Shaping a nanobody against a cyanobacterial UDP-N-acetylglucosamine kinase

Our target is a UDP-N-acetylglucosamine kinase from Cyanophyceae, possibly just one domain of it. Here is its sequence: MTAATPILTVIAGSNGSGKSTFTRYTQETLGVPVIDPDLEARIIRPDAPETAAIAGGKQALLRARSYLANNESFAVETTLSGNTYLKMMTQAKQKGWQVALLNE

Our binder is a nanobody of 117 residues, and it starts like this: QVQLQESGGGLVQPGGSLRLSCAASGFTFSLYDMRWYRQAPGEEREFVAFIDRSGRITNYADSVKGRFTISRDNGKNTLYLQMNSLKPEDTAVYFCVAVTRGNEPSWGQGTQVTVSS

Backbone model:
Amino acid sequence: MTAATPILTVIAGSNGSGKSTFTRYTQETLGVPVIDPDLEARIIRPDAPETAAIAGGKQALLRARSYLANNESFAVETTLSGNTYLKMMTQAKQKGWQVALLNE
Amino acid sequence: QVQLQESGGGLVQPGGSLRLSCAASGFTFSLYDMRWYRQAPGEEREFVAFIDRSGRITNYADSVKGRFTISRDNGKNTLYLQMNSLKPEDTAVYFCVAVTRGNEPSWGQGTQVTVSS
């Protein structure tokens, strides 16, 4: 039996656009882990998460690197305003993964 | 609804060990990744360790790699952090963190770890 090619799914959209509902479905129903750099920033600085954006992005990339190394499909949430998802896409493509963008 | 309760902190000498526990309830623990963060007085919260929902994938901050081990028991809804070779700079309040319902982080109340020479 052959394993399916891993896929990186980029979930794009503004906060409040329905992204949270799709993220819940992805995680809980499909069993696909979702990485959110803005979440990491909110963990670091709950009262001013924009001041922790670099640190949040670093944490998101650390997680992505682990999923890539283990050939486990994952998703990343983004508002398209940062560069973290682009770095993940580049790494995934270099490993021969499929990359999908969901703009909702 | 989500509840996280850390325990196992205390005062230890440098070189000592502690094992932290985090009891989780109010969500399906086995479906979610878990994290340990720490915060020293006057500092930002600092990432310590990550473990995915299956327990197979872990990540560590460089400052703790090789000394700390994150683990989970999905049958007991419990997250652990084994801390060995403790240093004074490990002194902090340690928090477990769950991210459920999309992107909503939930925190425990924290457990104090003090390493004094």

The site is mostly helical. It runs from the target's R24, Q27 and E28, past the acids D36 and E40 and the hydrophobic L39 and I43, to a helix carrying L62, R63, S66 and Y67. The nanobody is numbered sequentially, without an antibody scheme. Nothing here is measured: structures and outcomes alike are computed predictions. We compare each mutant with the template, meaning the best design so far.

We begin in the binder's CDR3 with R101→S, where the arginine only grazes the target's R24 and E28. The model says the interface is about as strong as before, so the template stays. Serine grazes the same residues, suggesting that the long, charged side chain contributes little.

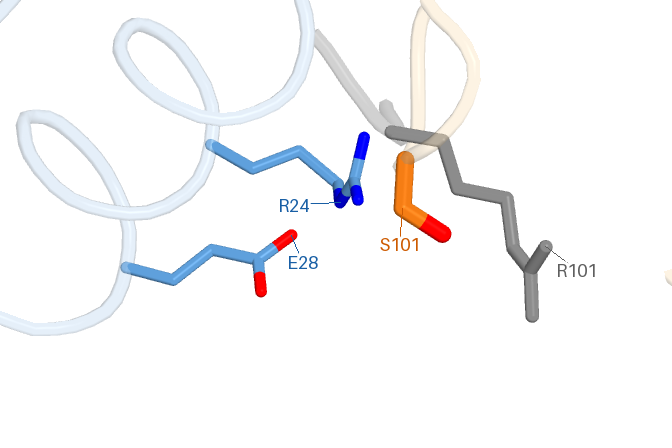
R101→S beside the target's R24 and E28, with the old side chain gray, the new one orange and target residues blue. Each close-up shows one of several predicted models, with close polar atoms joined by dashes; the description keeps to bonds found in a majority of the models.

Next is R53→N + P105→V. In CDR2, R53 lies against the target's G31 and hydrogen-bonds to its backbone, while P105 in CDR3 rests on L39 and I43. The predicted strength of binding persists, and we keep the template. Asparagine makes no lasting contact, and valine holds on to I43. The G31 bond looks dispensable.

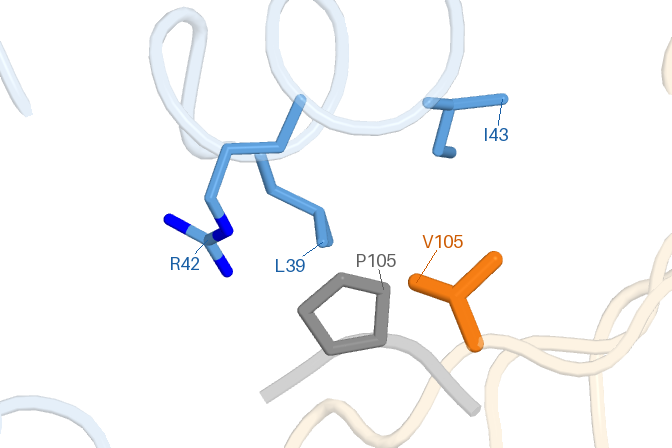
P105→V with the target's L39, R42 and I43.

Now take R56→H + N59→R + G102→E. In CDR2, R56 forms a salt bridge with the target's E72, and N59 touches L62 and hydrogen-bonds to S66. G102 skims the target around R24. Bearing these mutations, the binder is predicted to bind far less strongly. The model cannot place it with confidence, so we have no new contacts to read. An arginine near the target's R63 could be repelled, but any of the changes might be responsible.

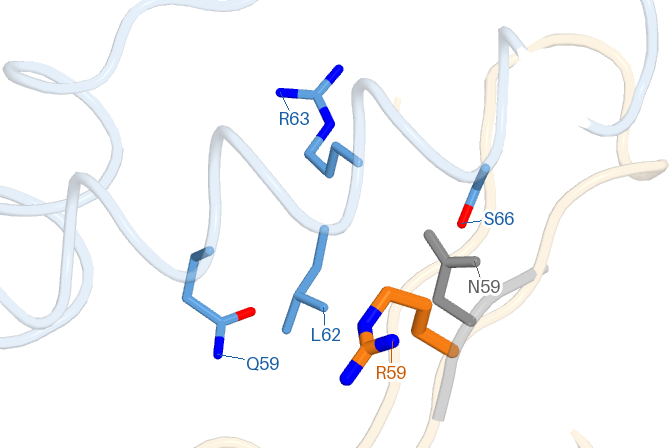
N59→R with the target's Q59, L62, R63 and S66.

R101→S + G102→S + N103→R rewrites a stretch of CDR3. The first two positions make only glancing contact, while N103 hydrogen-bonds to the target's D36 and, through its backbone, to R42. Affinity is estimated to be higher, and this becomes our template. R103 forms salt bridges with D36 and E77 and a hydrogen bond with Q27, and the backbone of S101 bonds to R24. A positive charge reaching those acids is a plausible explanation, although we cannot separate it from the serines.

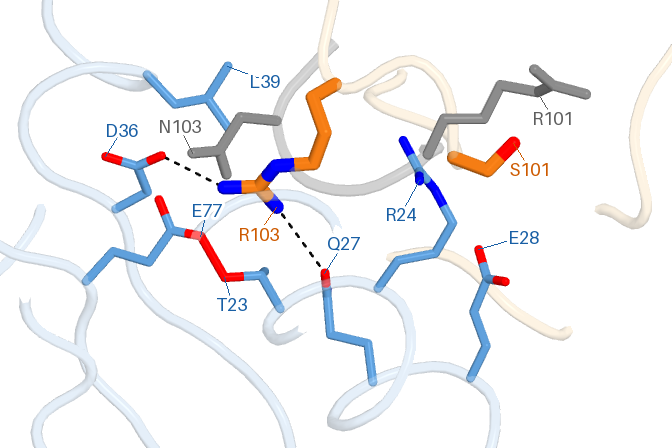
N103→R and R101→S with target residues including R24, Q27, D36 and E77.

In CDR1 we try R35→G. This arginine pairs with the target's E40 and leans on I43, but also sits near the like charge of R63. The modelled interface binds worse, so R35 stays. Glycine makes no lasting contact, the binder shifts, and its N59 lets go of L62 and S66. The salt bridge and packing seem to outweigh any repulsion.

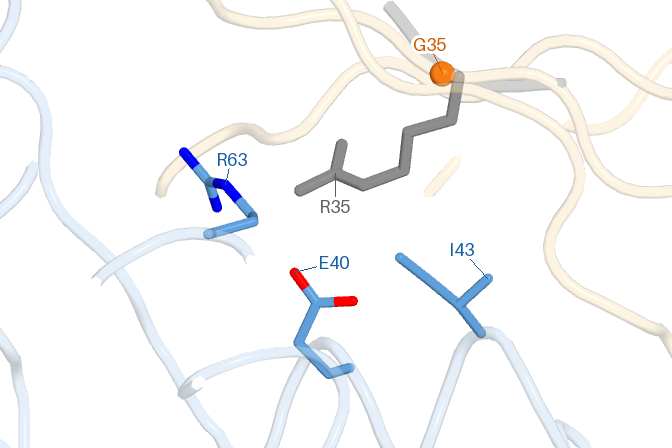
R35→G with the target's E40, I43 and R63.

Next door is M34→Y, at a methionine with no stable target contact. The model says this strengthens the interface, and we carry it forward. Tyrosine makes no stable contact either, but the binder's D52 gains a hydrogen bond to Y67, and its N59 gains one to R63. The effect is presumably indirect, perhaps through how CDR2 is supported.

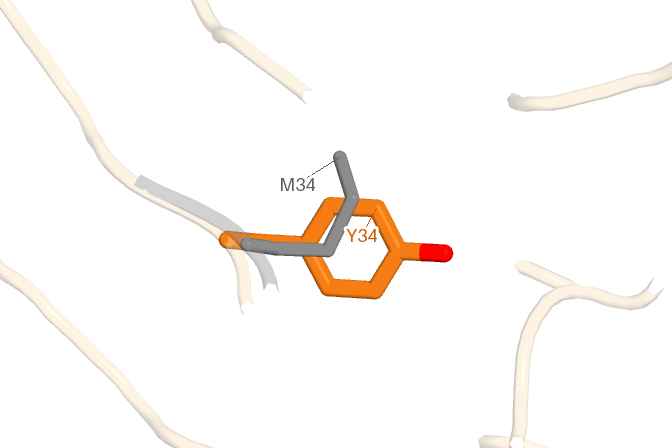
M34→Y, with no target residue near enough to be drawn.

F50→N + I57→L + N59→L changes CDR2. F50 lies against the target's R63, and I57 against S66, Y67 and N70. N59 touches L62 and hydrogen-bonds to R63 and S66. The predicted strength of binding shrinks sharply, and the template stands. N50 loses contact, and L59 touches R63 but has no side-chain group for hydrogen bonding. The binder shifts, and its R103 loses the bridge to D36. Loosening CDR2 apparently disturbs CDR3 too.

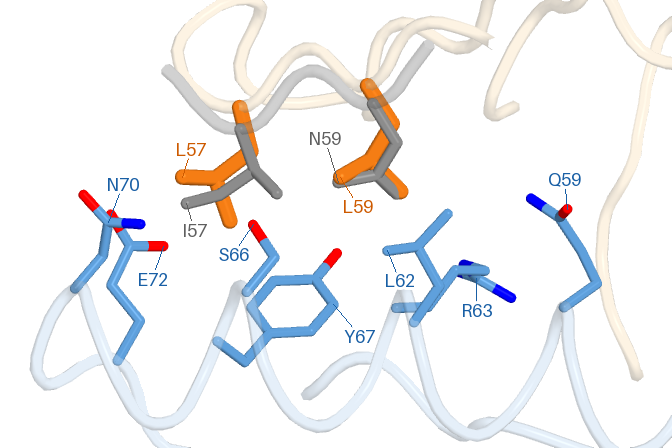
I57→L and N59→L with target residues including R63, S66, Y67 and N70.

Then comes D52→N + N59→L. The binder's D52 hydrogen-bonds to Y67, close to the like charge of E72, and N59 has its bonds to R63 and S66. With this pair, the binder is expected to bind much less strongly, and we keep neither. N52 touches Y67 and bonds to E72, while L59 lies against L62, R63 and S66. Nonpolar contact may be a poor substitute for the asparagine's hydrogen bonds.

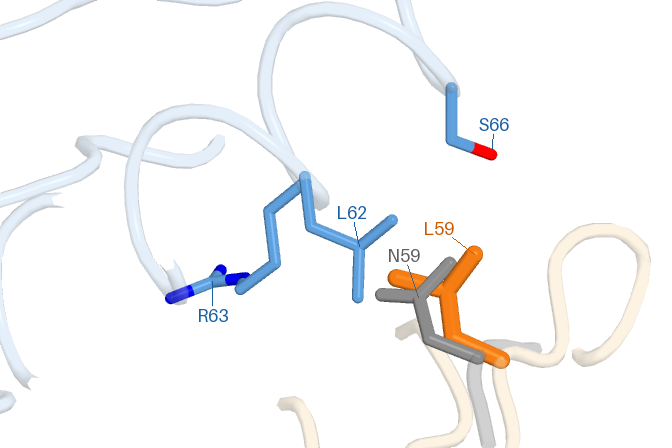
N59→L with the target's L62, R63 and S66.

What about D52→N alone, changing only the aspartate between the target's Y67 and E72? Estimated affinity is lower than the template's, so D52 stays. Asparagine now only brushes those residues. Removing the charge apparently does not pay for losing the Y67 bond. The drop is smaller than with the pair, which implicates N59→L as well.

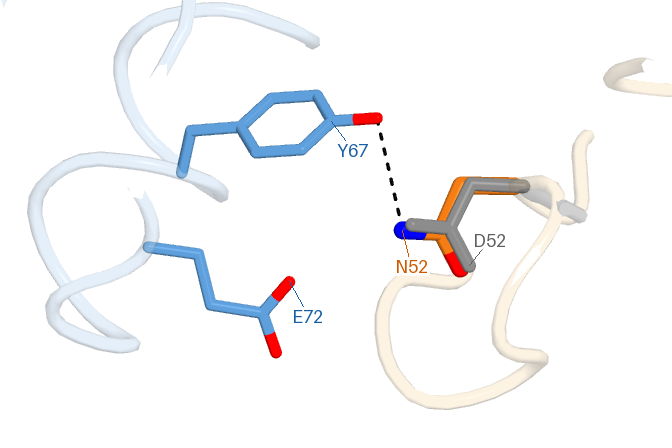
D52→N with the target's Y67 and E72.

R35→V + R103→G replaces the arginine that pairs with the target's E40 and the one that pairs with D36 and E77. The interface is predicted to bind worse, and both arginines stay. Valine still touches I43, glycine hardly reaches L39 and R42, and the binder shifts. The missing salt bridges are the likely cost, though we cannot apportion it.

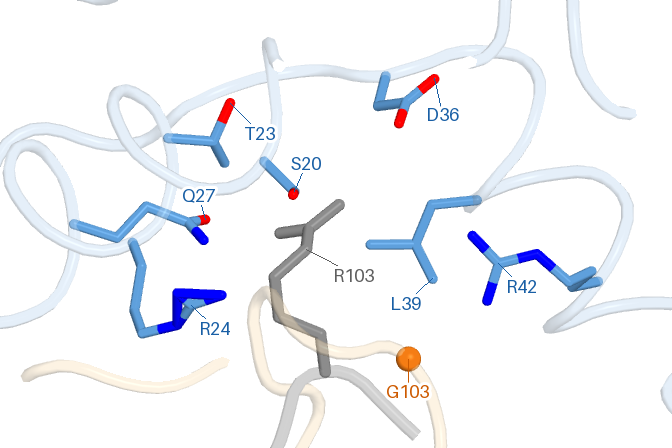
R103→G with target residues including D36, L39 and R42.

Back in CDR2, F50→S + N59→Y alters the ring on the target's R63 and the amide bonded to R63 and S66. The model says this greatly weakens the interface, so we discard it. Serine loses contact, and tyrosine lies against L62, R63 and S66 without the hydrogen bonds. Again the binder moves and R103 leaves D36. A ring at 59 does not seem to make up for what is removed.

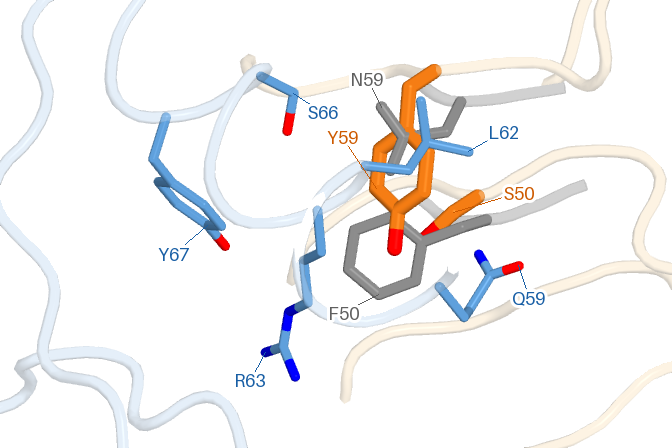
N59→Y and F50→S with target residues including L62, R63 and S66.

R35→T + F50→Q changes both the partner of the target's E40 and the ring on its R63. Computed binding strength falls steeply, and the template holds. T35 hydrogen-bonds to R63 and Q50 rests against it, but the E40 bridge goes, as do the bonds from the binder's D52 to Y67 and N59 to R63. Simply staying in touch with R63 appears insufficient.

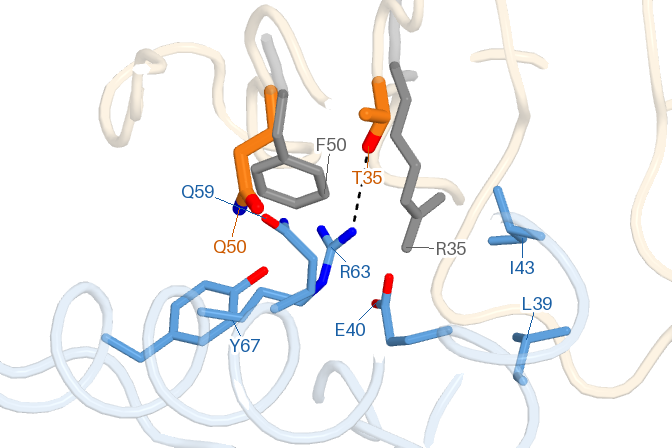
R35→T and F50→Q with target residues including E40, I43 and R63.

Consider Y34→M + S102→K + R103→K. The first two residues have no regular target contact, while R103 touches T23 and bridges to D36 and E77. Carrying these mutations, the binder is predicted to bind less strongly, and none is kept. M34 and K102 remain out of contact. K103 preserves the bridges but sits near the target's positive R42. Undoing the helpful tyrosine could account for the loss, so lysine need not be the cause.

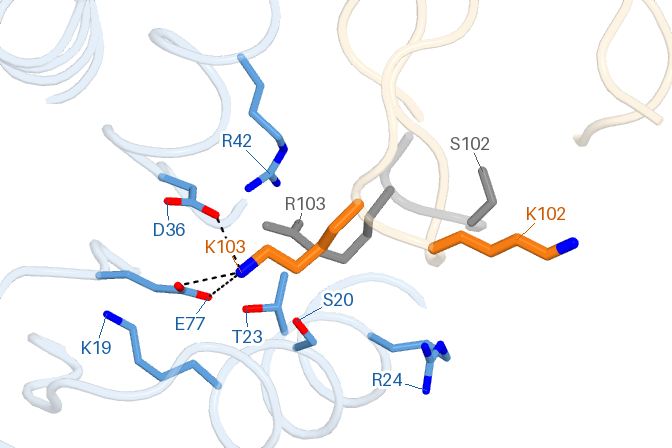
R103→K and S102→K with target residues including D36, R42 and E77.

T58→I changes a CDR2 residue that just brushes the target's S66. Affinity is estimated to be close to the template's, and we keep threonine. Isoleucine makes the same faint contact, so this side chain probably matters little.

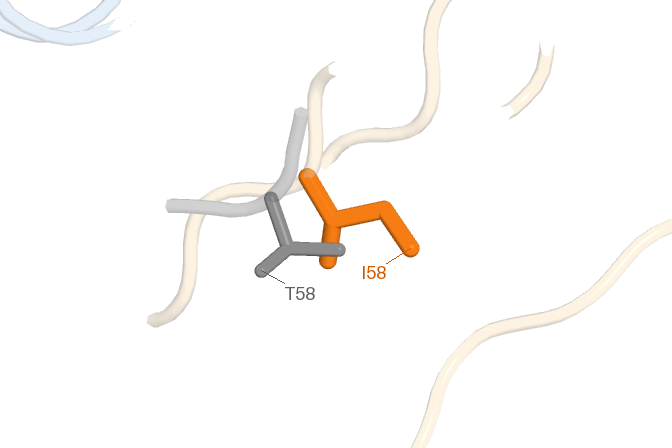
T58→I, with no target residue near enough to be drawn.

Now we have F50→W + S101→R + R103→Q. F50 sits on the target's R63, S101 skims R24 and E28, and R103 pairs with D36 and E77. The modelled interface binds worse, leaving the template in place. Tryptophan reaches Y67 as well as R63, R101 bridges to E28, and Q103 bonds to Q27. However, the bridges at 103 vanish, along with the bonds from D52 to Y67 and N59 to R63. The new contacts apparently fail to compensate.

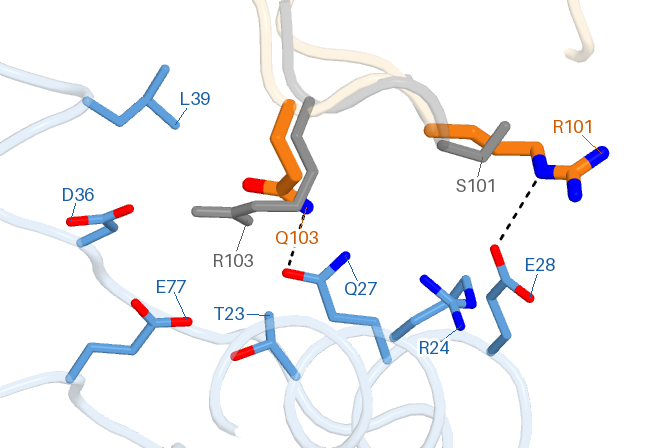
R103→Q and S101→R with target residues including Q27, E28, D36 and E77.

F29→E + P105→I combines a CDR1 residue that has no lasting target contact with the proline on L39 and I43. The model says the interface strengthens, and we adopt both. E29 stays out of contact, while I105 covers L39, R42 and I43. The binder's V97 also meets I43 and its Y32 meets Q27, though R103 loses its backbone bond to R42. Fuller coverage of the hydrophobic patch is a reasonable guess, but neither mutation is tested alone.

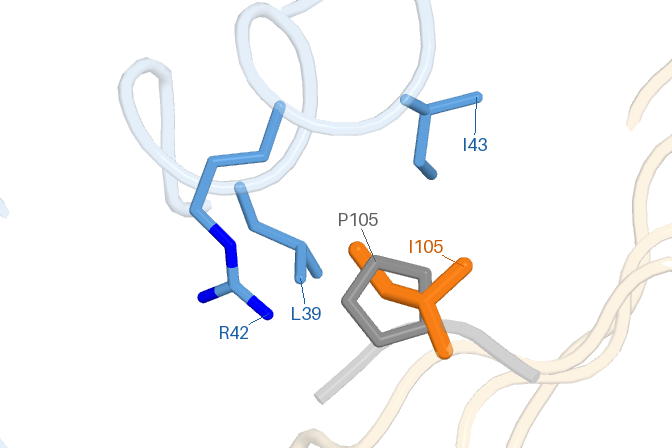
P105→I with the target's L39, R42 and I43.

With R53→L we return to an arginine that now only grazes the target's Q27, E28 and G31. Predicted binding strength holds steady, and the template is unchanged. Leucine makes no lasting contact. As with asparagine earlier, the interface seems to need little from this position.

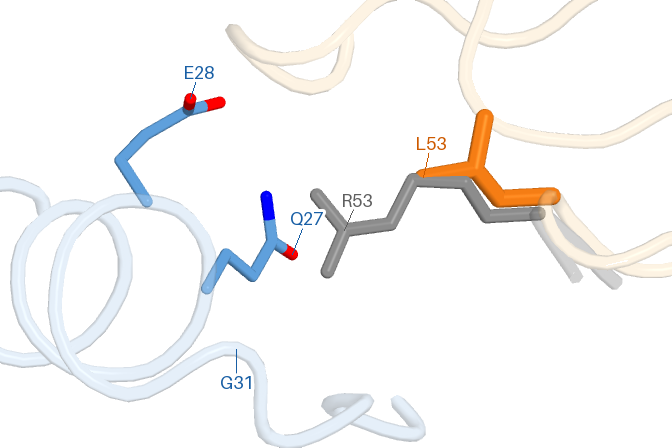
R53→L with the target's Q27, E28 and G31.

In I57→F + R103→K, the isoleucine lies on the target's S66, Y67 and N70, and the arginine touches T23 and pairs with D36. This binder is expected to bind with much the same strength, so the template remains. Phenylalanine keeps those contacts and adds E72, while lysine bridges to D36 and E77. Keeping a hydrophobic residue at 57 and a positive one at 103 may be enough.

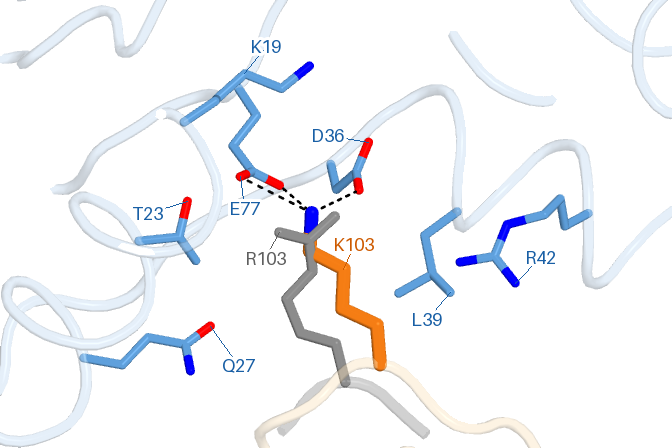
R103→K with target residues including D36, R42 and E77.

R35→S revisits the arginine on the target's E40 and I43, near R63. Estimated affinity is lower than the template's, and arginine stays. Serine only brushes R63. Like glycine, it is uncharged and presumably too short to replace the salt bridge or the packing.

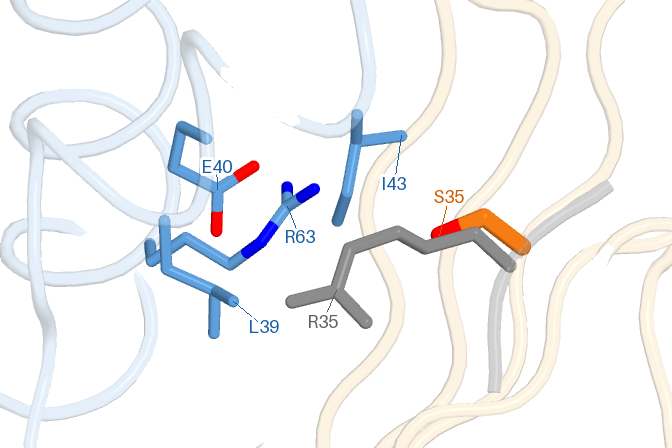
R35→S with the target's L39, E40, I43 and R63.

Our best design therefore carries F29→E + M34→Y + R101→S + G102→S + N103→R + P105→I. It is predicted to bind far better than the start, with moderate confidence in the interface. Its sequence is: QVQLQESGGGLVQPGGSLRLSCAASGFTESLYDYRWYRQAPGEEREFVAFIDRSGRITNYADSVKGRFTISRDNGKNTLYLQMNSLKPEDTAVYFCVAVTSSREISWGQGTQVTVSS

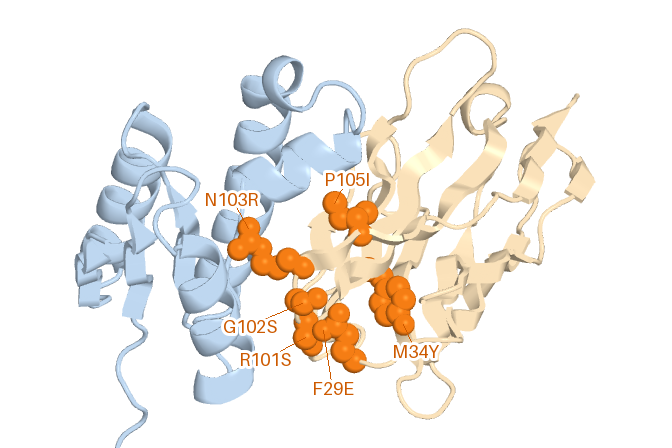
The final complex, with the target pale blue, the binder pale orange and side chains that differ from the start as orange spheres.

So what does this target want? The predictions favor positive side chains facing its acids: arginine at binder position 35 for E40, and arginine or perhaps lysine at 103 for D36. They favor hydrophobic cover over L39 and I43, supplied by the binder's I105, V97 and V99 with the framework's Y37 and W107. Against the target helix from L62 to N70, they favor phenylalanine at 50, aspartate at 52, a hydrophobic residue at 57 and a hydrogen-bonding asparagine at 59. Tyrosine at 34 seems to help indirectly, while 53 and 58 look tolerant.

The predictions argue against shortening R35, neutralizing 52 or 103, and replacing F50 or N59, although the evidence for 50, 59 and 103 comes from combined mutations. Above all, they discourage trading a well-placed salt bridge or hydrogen bond for mere contact.